# A nanobody against a thioredoxin-like fold

The surface that our binder covered was a patchwork of loops and short stretches of helix, with hydrophobic side chains lying among lysines and exposed backbone. It belonged to a thioredoxin-like fold domain-containing protein from Methanosarcinales, and the sequence may be just one domain of that protein.

Here is the target: MKHEIEIFTSGCYLCREAVEIVEKAKCSECTLTEYNLAEKCESEICLAKAKKYGIKAMPTIVVDGRIAIEGKPTVEKVKKVLGM

And here is the starting nanobody: QVQLVESGGGLVQAGGSLRLSCAASGRIYRFLAMGWFRQAQGKEREFVATIFLITDDTYYTNSVKGRFTISRDDATNTVYLQMNSLKPEDTAIYYCAATRYSESDEPDLAEEYQYWGQGTQVTVSS

The two are predicted to dock like this:
């Protein structure tokens, strides 16, 4: 099952843990893109996406264009939202 | 290291206005949220206002709605609190707070904020 996963982060410890958890839990054919809004994401695309989705929590995991998890995820929660 | 520096506090008569500023320094591009808490003598620190810097959504405690306005400088990590129609009960030390993360969109909890200023005194006389 292929999913497009986007993680919005702020360079925080919880955010780094979230990226690691999603990497471990995701399907092998799923894509994962990190948008770090604190350091690397000054480009208009990351900020535009964050505004479009209405990001108010970090980390936030977006799956197939919809907010799926707000805050630090668990492996079980990631698998559940991915239908695994 | 990130530092938050408040300014603009002082003594004012009831009904008056003050504008507080909070400037962030150090190696950080963007916070998720910045806001203000206050602590009156002998009381616990309480939430005043916050702004989410991605969405520009604002939150206010009920006692300041319509009187206080939180805003930010588009070009810098600076937020402002415009305080109008001040009352003696607004007397407190006002602290700027900021965070790069949150597990919810409810910014009224002090423990959600990673960075704090030293505070600026606001005194409203009758």
């Amino acid at each position: 099952m292929k999913h497009e996963i986007e993680i919005f982060t702020s360079g925080c410890y919880l955010c780094r843990e979230a990226v690691e958890i999603v990497e471990k839990a995701k399907c092998s054919e799923c894509t994962l893109t990190e948008y770090n809004l604190a350091e690397k994401c000054e480009s208009e695309i990351c900020l535009a996406k964050a505004k479009k989705y209405g990001i108010k929590a970090m980390p936030t995991i977006v799956v197939d264009g919809r907010i799926a998890i707000e805050g630090k995820p668990t492996v079980e929660k990631v698998k559940k939202v991915l239908g695994m | 290291q990130v530092q938050l520096v408040e300014s603009g506090g002082g003594l004012v008569q009831a009904g008056g206005s003050l504008r507080l500023s909070c400037a962030a320094s150090g190696r950080i591009y963007r916070f998720l949220a910045m806001g203000w808490f206050r602590q009156a003598q002998g009381k616990e620190r309480e939430f005043v206002a916050t702004i989410f810097l991605i969405t520009d959504d604002t939150y206010y405690t009920n006692s300041v709605k319509g009187r206080f306005t939180i805003s930010r400088d588009d070009a810098t990590n600076t937020v402002y609190l415009q305080m109008n129609s001040l009352k003696p009960e607004d007397t407190a030390i006002y602290y700027c707070a900021a965070t790069r993360y949150s597990e919810s969109d409810e910014p009224d909890l002090a423990e959600e904020y990673q960075y704090w200023g030293q505070g600026t005194q606001v005194t409203v006389s009758s």

Every structure and every verdict on binding came from computation, not from experiment. Numbering is sequential along each chain, with no antibody scheme. Each trial was made on the best design so far, which I'll call the working design.

## The CDR loops and the target's middle stretch

The first trial combined R30W and L32R in CDR1 with I54M in CDR2. R30 had grazed the target's L37, A38 and L47, and L32 had rested on its K56, A57 and M58. I54 had nestled among target L37, A50, K51, I55 and M58. With these swaps in place, the binder was predicted to fall far short of the working design. No reliable pose emerged. An arginine beside target K56 may have been repelled, but no swap could be blamed individually.

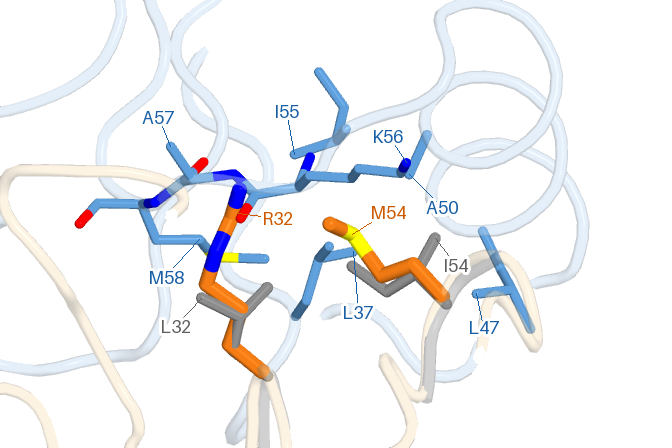
I54M and L32R near target I55, K56 and M58, with the variant laid onto the earlier pose, old side chains in gray, new ones in orange and target residues in blue. Throughout, dashed lines are the polar contacts of just the one model drawn; only those that persist from model to model count as bonds in the text.

Trial 2 was T55Y, at a CDR2 threonine that lay against target G54. Once it was introduced, the computed verdict for binding was impairment. The variant had no convincing placement, perhaps because a large ring could not fit so close to the target's backbone.

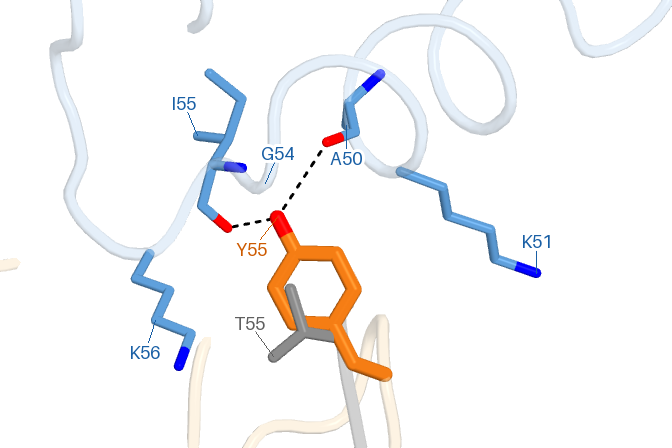
T55Y beside target G54, I55 and K56.

Trial 3, Y101F, removed the hydroxyl from a CDR3 tyrosine that sat on target C12, L14 and M58. For this target, the predicted effect was neutral. Phenylalanine kept those same partners, suggesting that the ring did the work.

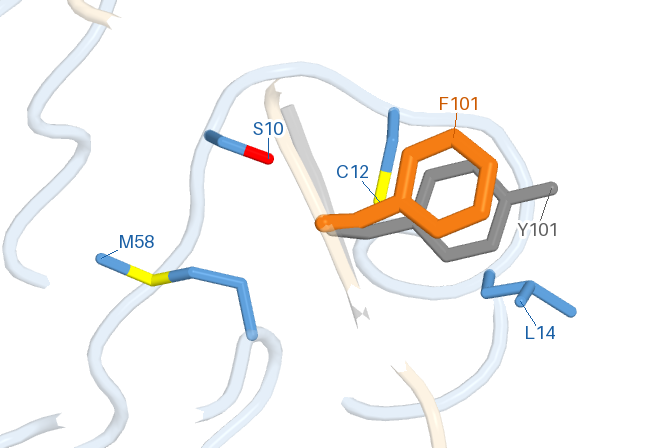
Y101F with target C12, L14 and M58.

Trial 4 returned to the threonine on target G54, with T55E. The modelled hold on the target loosened, and the pose became uncertain. Despite the target's lysines nearby, a longer, charged side chain apparently did not suit this spot.

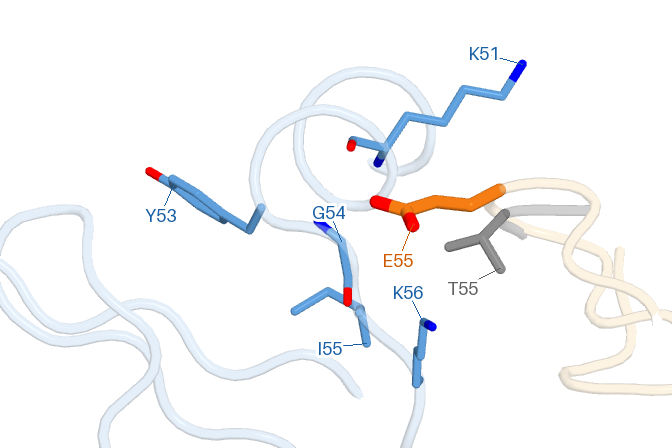
T55E near target K51, G54 and K56.

Trial 5 was Y29G in CDR1. The tyrosine had touched target A38 and E39, with a backbone hydrogen bond to A38. The variant came out at parity in predicted affinity. Glycine made no lasting contact, and binder R100 lost its hydrogen bond to target G11, so these interactions seemed dispensable in this pose.

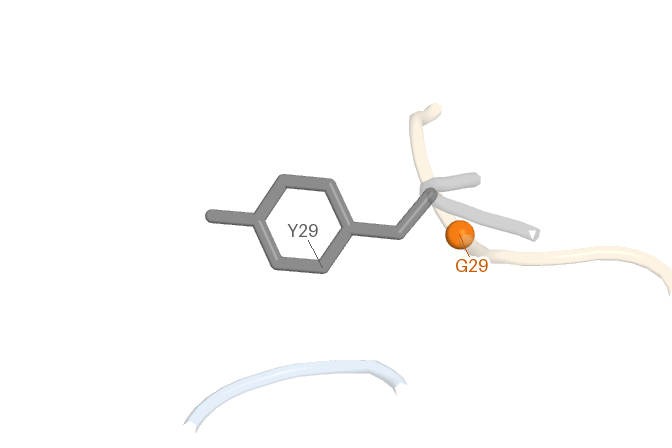
Y29G, with the old binder laid onto the new pose and no target residue close enough to draw.

Trial 6, T55A, shortened the side chain facing target G54. Under this swap, predicted affinity held steady. Alanine touched target G54 and K56, while binder Y29 let go of target A38 and E39, and binder D105 neared the like-charged target E70. Taken with tyrosine and glutamate, this suggested that position 55 needed smallness more than a hydroxyl.

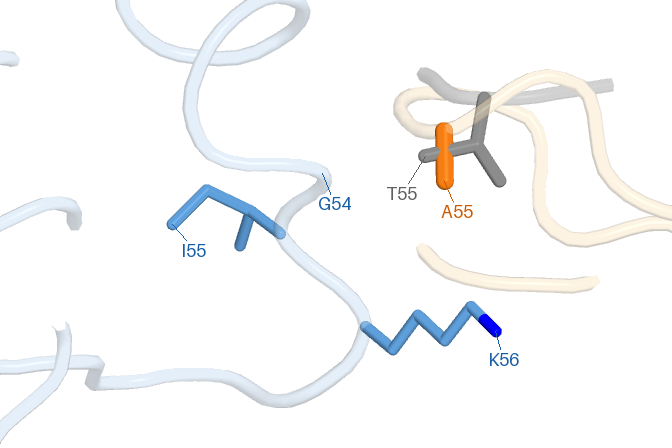
A close-up of T55A with target G54, I55 and K56.

Trial 7 was R100F in CDR3. The arginine had hydrogen-bonded to target S10 through its own backbone, and also to the backbone of target G11. With phenylalanine in place, the binder appeared in the model to match the working design. The bond to S10 survived and the ring settled against that serine. A main-chain bond can outlast a change of side chain, which probably explained the tolerance.

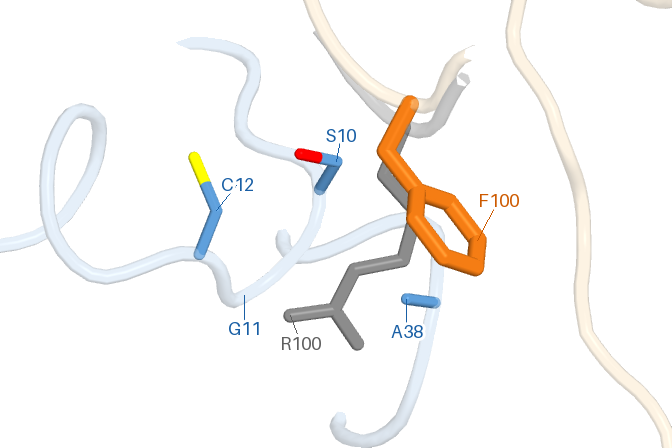
R100F next to target S10, G11 and C12.

## The K56 flank and CDR3

Trial 8, D57W, replaced a CDR2 aspartate that lay against target K56 and formed a salt bridge with it. The predicted verdict was weaker binding. No dependable pose was found. Losing the charge pair was a plausible cause, though the bulk of tryptophan could also have mattered.

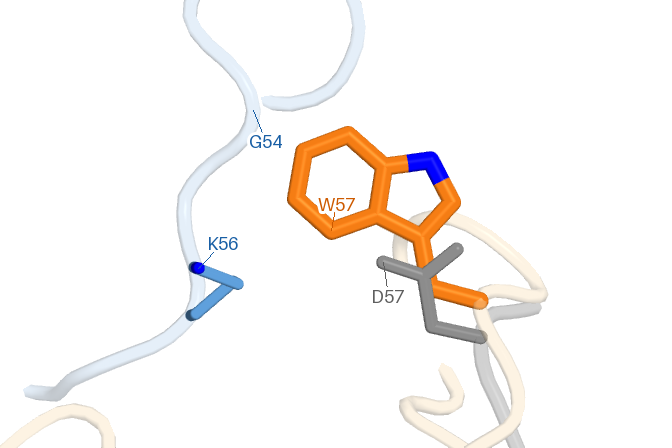
D57W near target G54 and K56.

Trial 9 was S104T, at a CDR3 serine with no persistent target contact. The swap was computed to be favorable, and it entered the working design. Threonine had no persistent contact either. Elsewhere, binder T55 picked up target K56, while the binder's Y29, I54 and R100 each gave up some contact. None of that explained the gain, though a branched side chain may have steadied the loop.

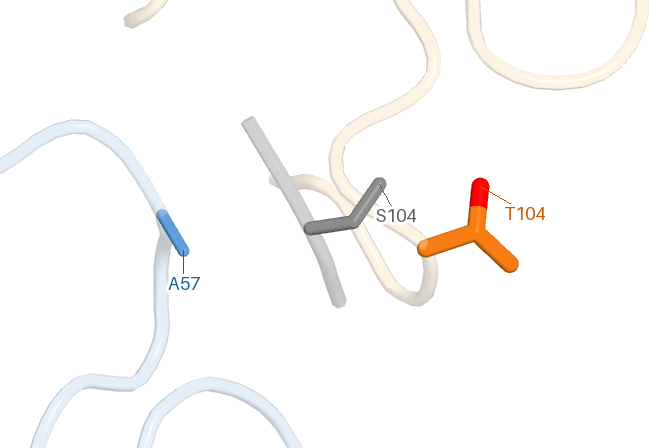
S104T with target A57.

Trial 10 brought together Y29M, R100N and S102Y. By then Y29 touched target E39, K40 and L47 and kept its backbone bond to A38. R100 was bonded to target S10, and S102 shared a backbone hydrogen bond with target M58. With these swaps, the predicted hold loosened greatly, leaving no credible pose. Positions 29 and 100 had each tolerated a different swap, so crowding at 102 was a reasonable suspect, though never isolated.

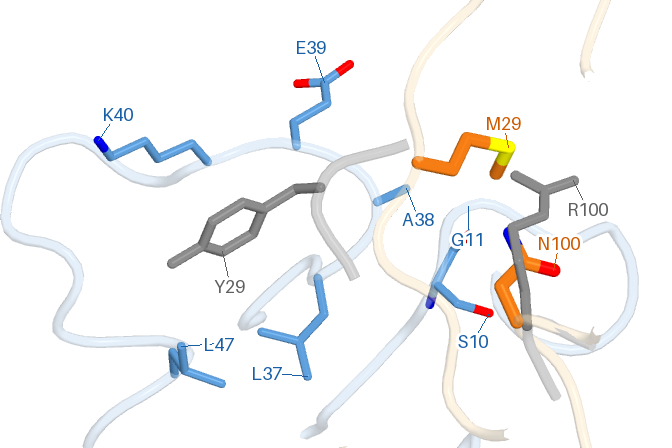
Y29M and R100N near target S10, G11, A38 and E39, with the variant laid onto the earlier pose.

Trial 11 was Y59E, at a CDR2 tyrosine that hydrogen-bonded to target K56. This variant showed a loss of predicted affinity. Glutamate only brushed the lysine, and binder T55 lost touch with it too. An opposite charge presumably helps little when the side chain cannot reach far enough to pair.

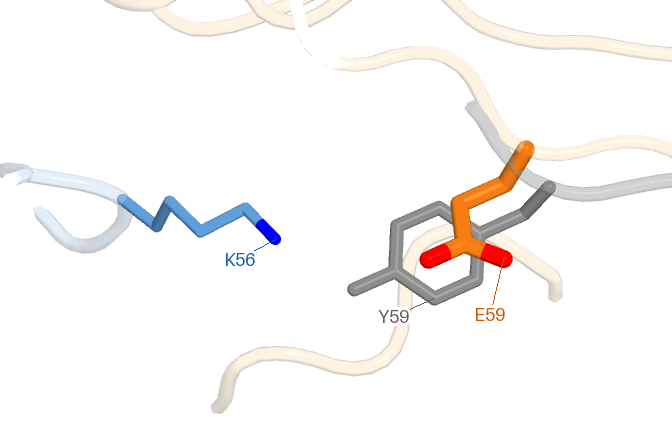
Y59E and target K56.

## CDR3 between target L14 and A57

Trial 12, E103Q, neutralized a glutamate that leaned on target L14. Under this swap, computed affinity went down, and the binder could not be placed with confidence. The shape had hardly changed, so the charge may have mattered, but contact with a leucine did not explain why.

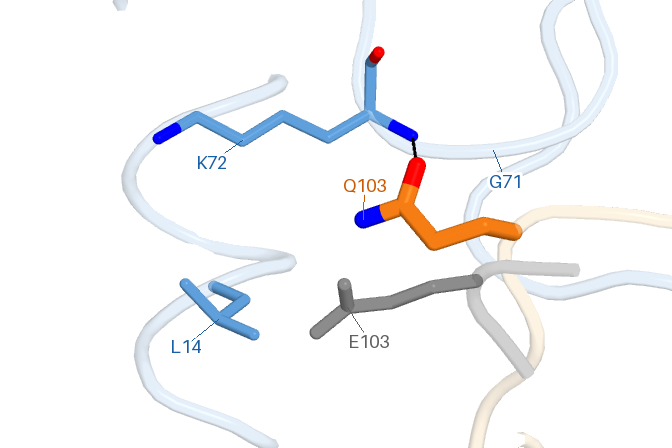
E103Q near target L14, G71 and K72.

Trial 13 was Y101L, again at the ring covering target C12, L14 and M58. With leucine in place, the binder was predicted to underperform the working design. Its pose was unresolved. Since phenylalanine had been tolerated, this patch seemed to want a broad aromatic face, and hydrophobicity alone was apparently not enough.

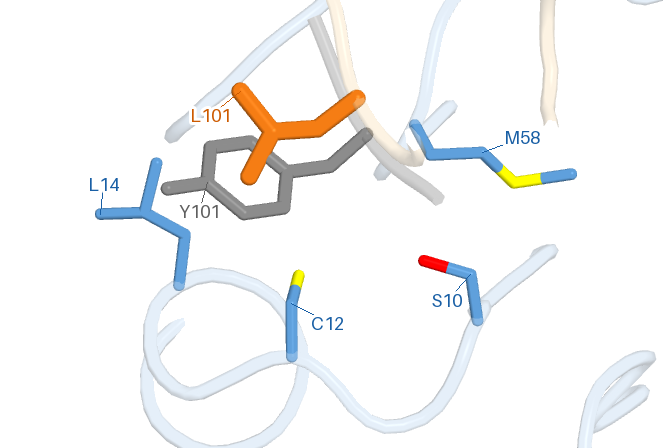
Y101L with target S10, C12, L14 and M58.

Trial 14, S102T, added a methyl group to the serine whose backbone paired with target M58. Here the computed verdict for binding was improvement, and the swap was carried forward alongside T104. Threonine rested on target A57, the backbone bond dropped out, and binder I54 regained target L37. A snug fit against the alanine may have outweighed the lost bond.

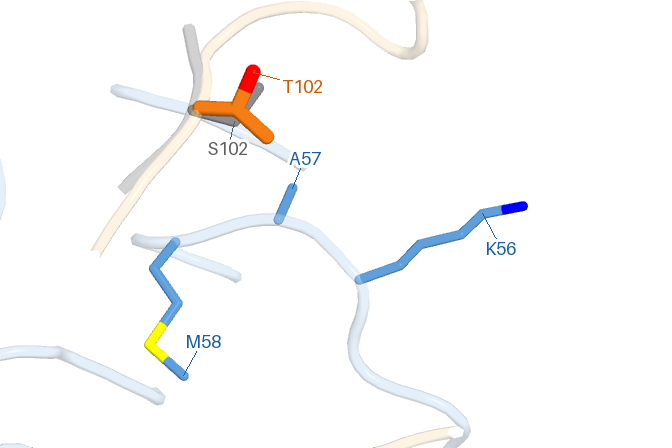
S102T beside target K56, A57 and M58.

Trial 15 enlarged that threonine on target A57, with T102I. The prediction was strongly unfavorable. Isoleucine merely skimmed target K56, A57 and M58, and over in CDR1, Y29 and R30 both lost target L37. The site probably had room for threonine and little more, or it needed the hydroxyl that serine and threonine share.

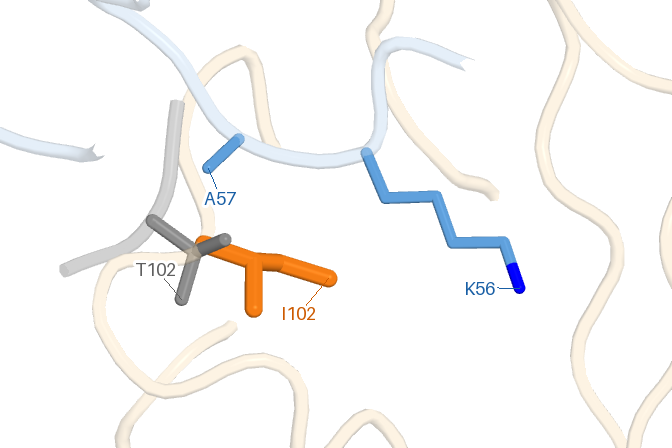
T102I next to target K56 and A57.

## The target's L47 helix and its neighboring loops

Trial 16 combined Y29D, I54W and Y101I. Y29 had lain along target L37 through K40, with hydrogen bonds to A38 and E44. I54 had sat among target L37, A50, K51 and I55, and Y101 on target C12, L14 and M58. With these swaps, the modelled hold became far looser, and no trustworthy pose remained. Losing the ring at 101 echoed the leucine trial, but an acid near target glutamates or crowding at 54 could also have contributed.

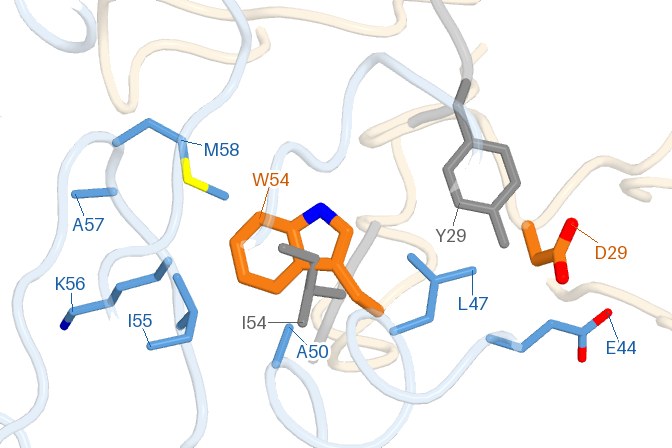
I54W and Y29D among target E44, L47, A50 and I55.

Trial 17 made R27W, F52W and R100Q, one swap in each CDR. R27 had only just reached target A38, and F52 had lain on target K56. R100 had bonded to target S10 and touched C12. The variant gave a gain in predicted affinity, and all three swaps joined the working design.

The pose shifted. W27 spread across target L37, E39, K40, C46 and L47, while W52 and Q100 kept their predecessors' contacts. Binder Y29 moved off target L37, A38 and E39 to pack against and hydrogen-bond with target K51, and binder R30 settled on target A38. Burying a large ring at 27 was an appealing explanation, but no trial separated it from the other swaps.

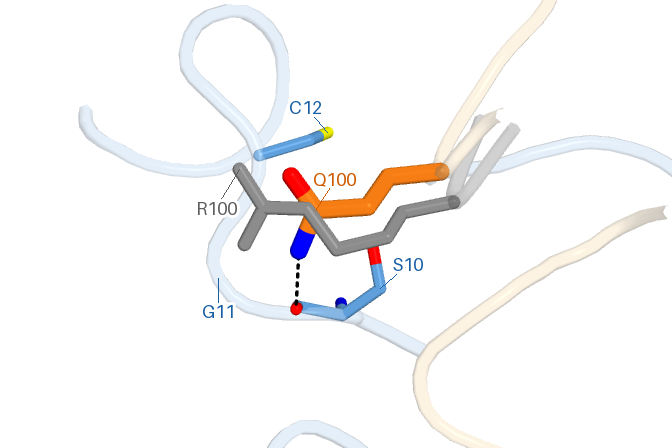
R100Q with target S10, G11 and C12.

Trial 18 combined Y29F, L32F and T55L. Y29 now lay on target L47 and K51, hydrogen-bonded to the latter. L32 touched target K56 and A57, and T55 touched target G54. Under these swaps, predicted affinity fell steeply, and they were dropped. F29 scarcely reached target L37, and binder W27 lost target L37 and C46, even though F32 added target M58 and L55 added target I55. The missing hydroxyl at 29 or extra bulk at 32 and 55 may have pried CDR1 away.

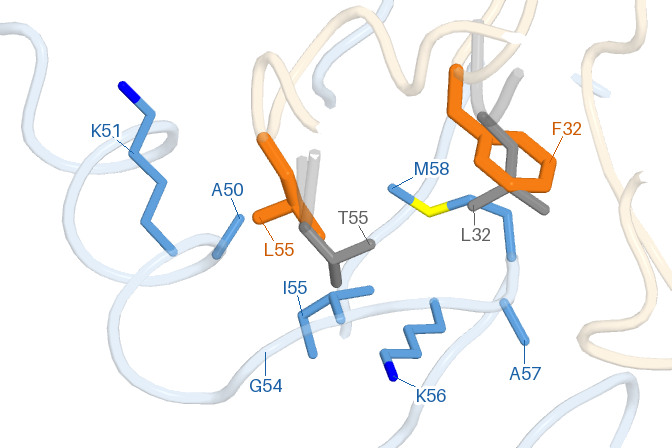
L32F and T55L near target G54, I55, K56, A57 and M58.

## What the target wants

The best design overall came from trial 17 and carried R27W, F52W, R100Q, S102T and S104T. It was predicted to bind far better than the start, with moderate confidence in its interface.

Here is its sequence: QVQLVESGGGLVQAGGSLRLSCAASGWIYRFLAMGWFRQAQGKEREFVATIWLITDDTYYTNSVKGRFTISRDDATNTVYLQMNSLKPEDTAIYYCAATQYTETDEPDLAEEYQYWGQGTQVTVSS

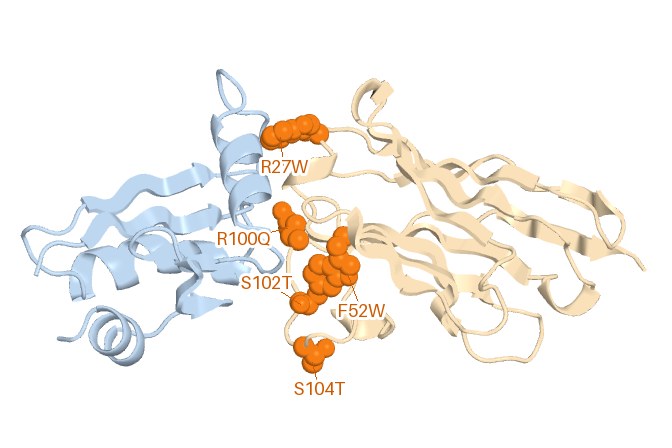
The whole final complex, with the target in pale blue, the binder in pale orange and side chains that differ from the start as orange spheres.

The predictions favored an aromatic ring at binder position 101, over target C12 and L14, and a backbone at 100 able to bond to target S10. The best design also laid W27 across the patch around target L37 and L47, Y29 against target K51, and I54 on target A50, K51 and I55, with L32 and W52 on target K56. Those preferences were less certain, since they rested largely on combined swaps.

The predictions also favored small side chains at 55 and threonine at 102 and 104. They supported keeping D57, Y59 and E103, although these, like T102 and T104, made no steady contact in the final pose. Binder R72, in the framework, remained near the like-charged target K51, an untested liability.

What the predictions argued against was bulk at 55 or 102, trading the ring at 101 for an aliphatic side chain, and assuming that an acid placed near a target lysine would pair with it.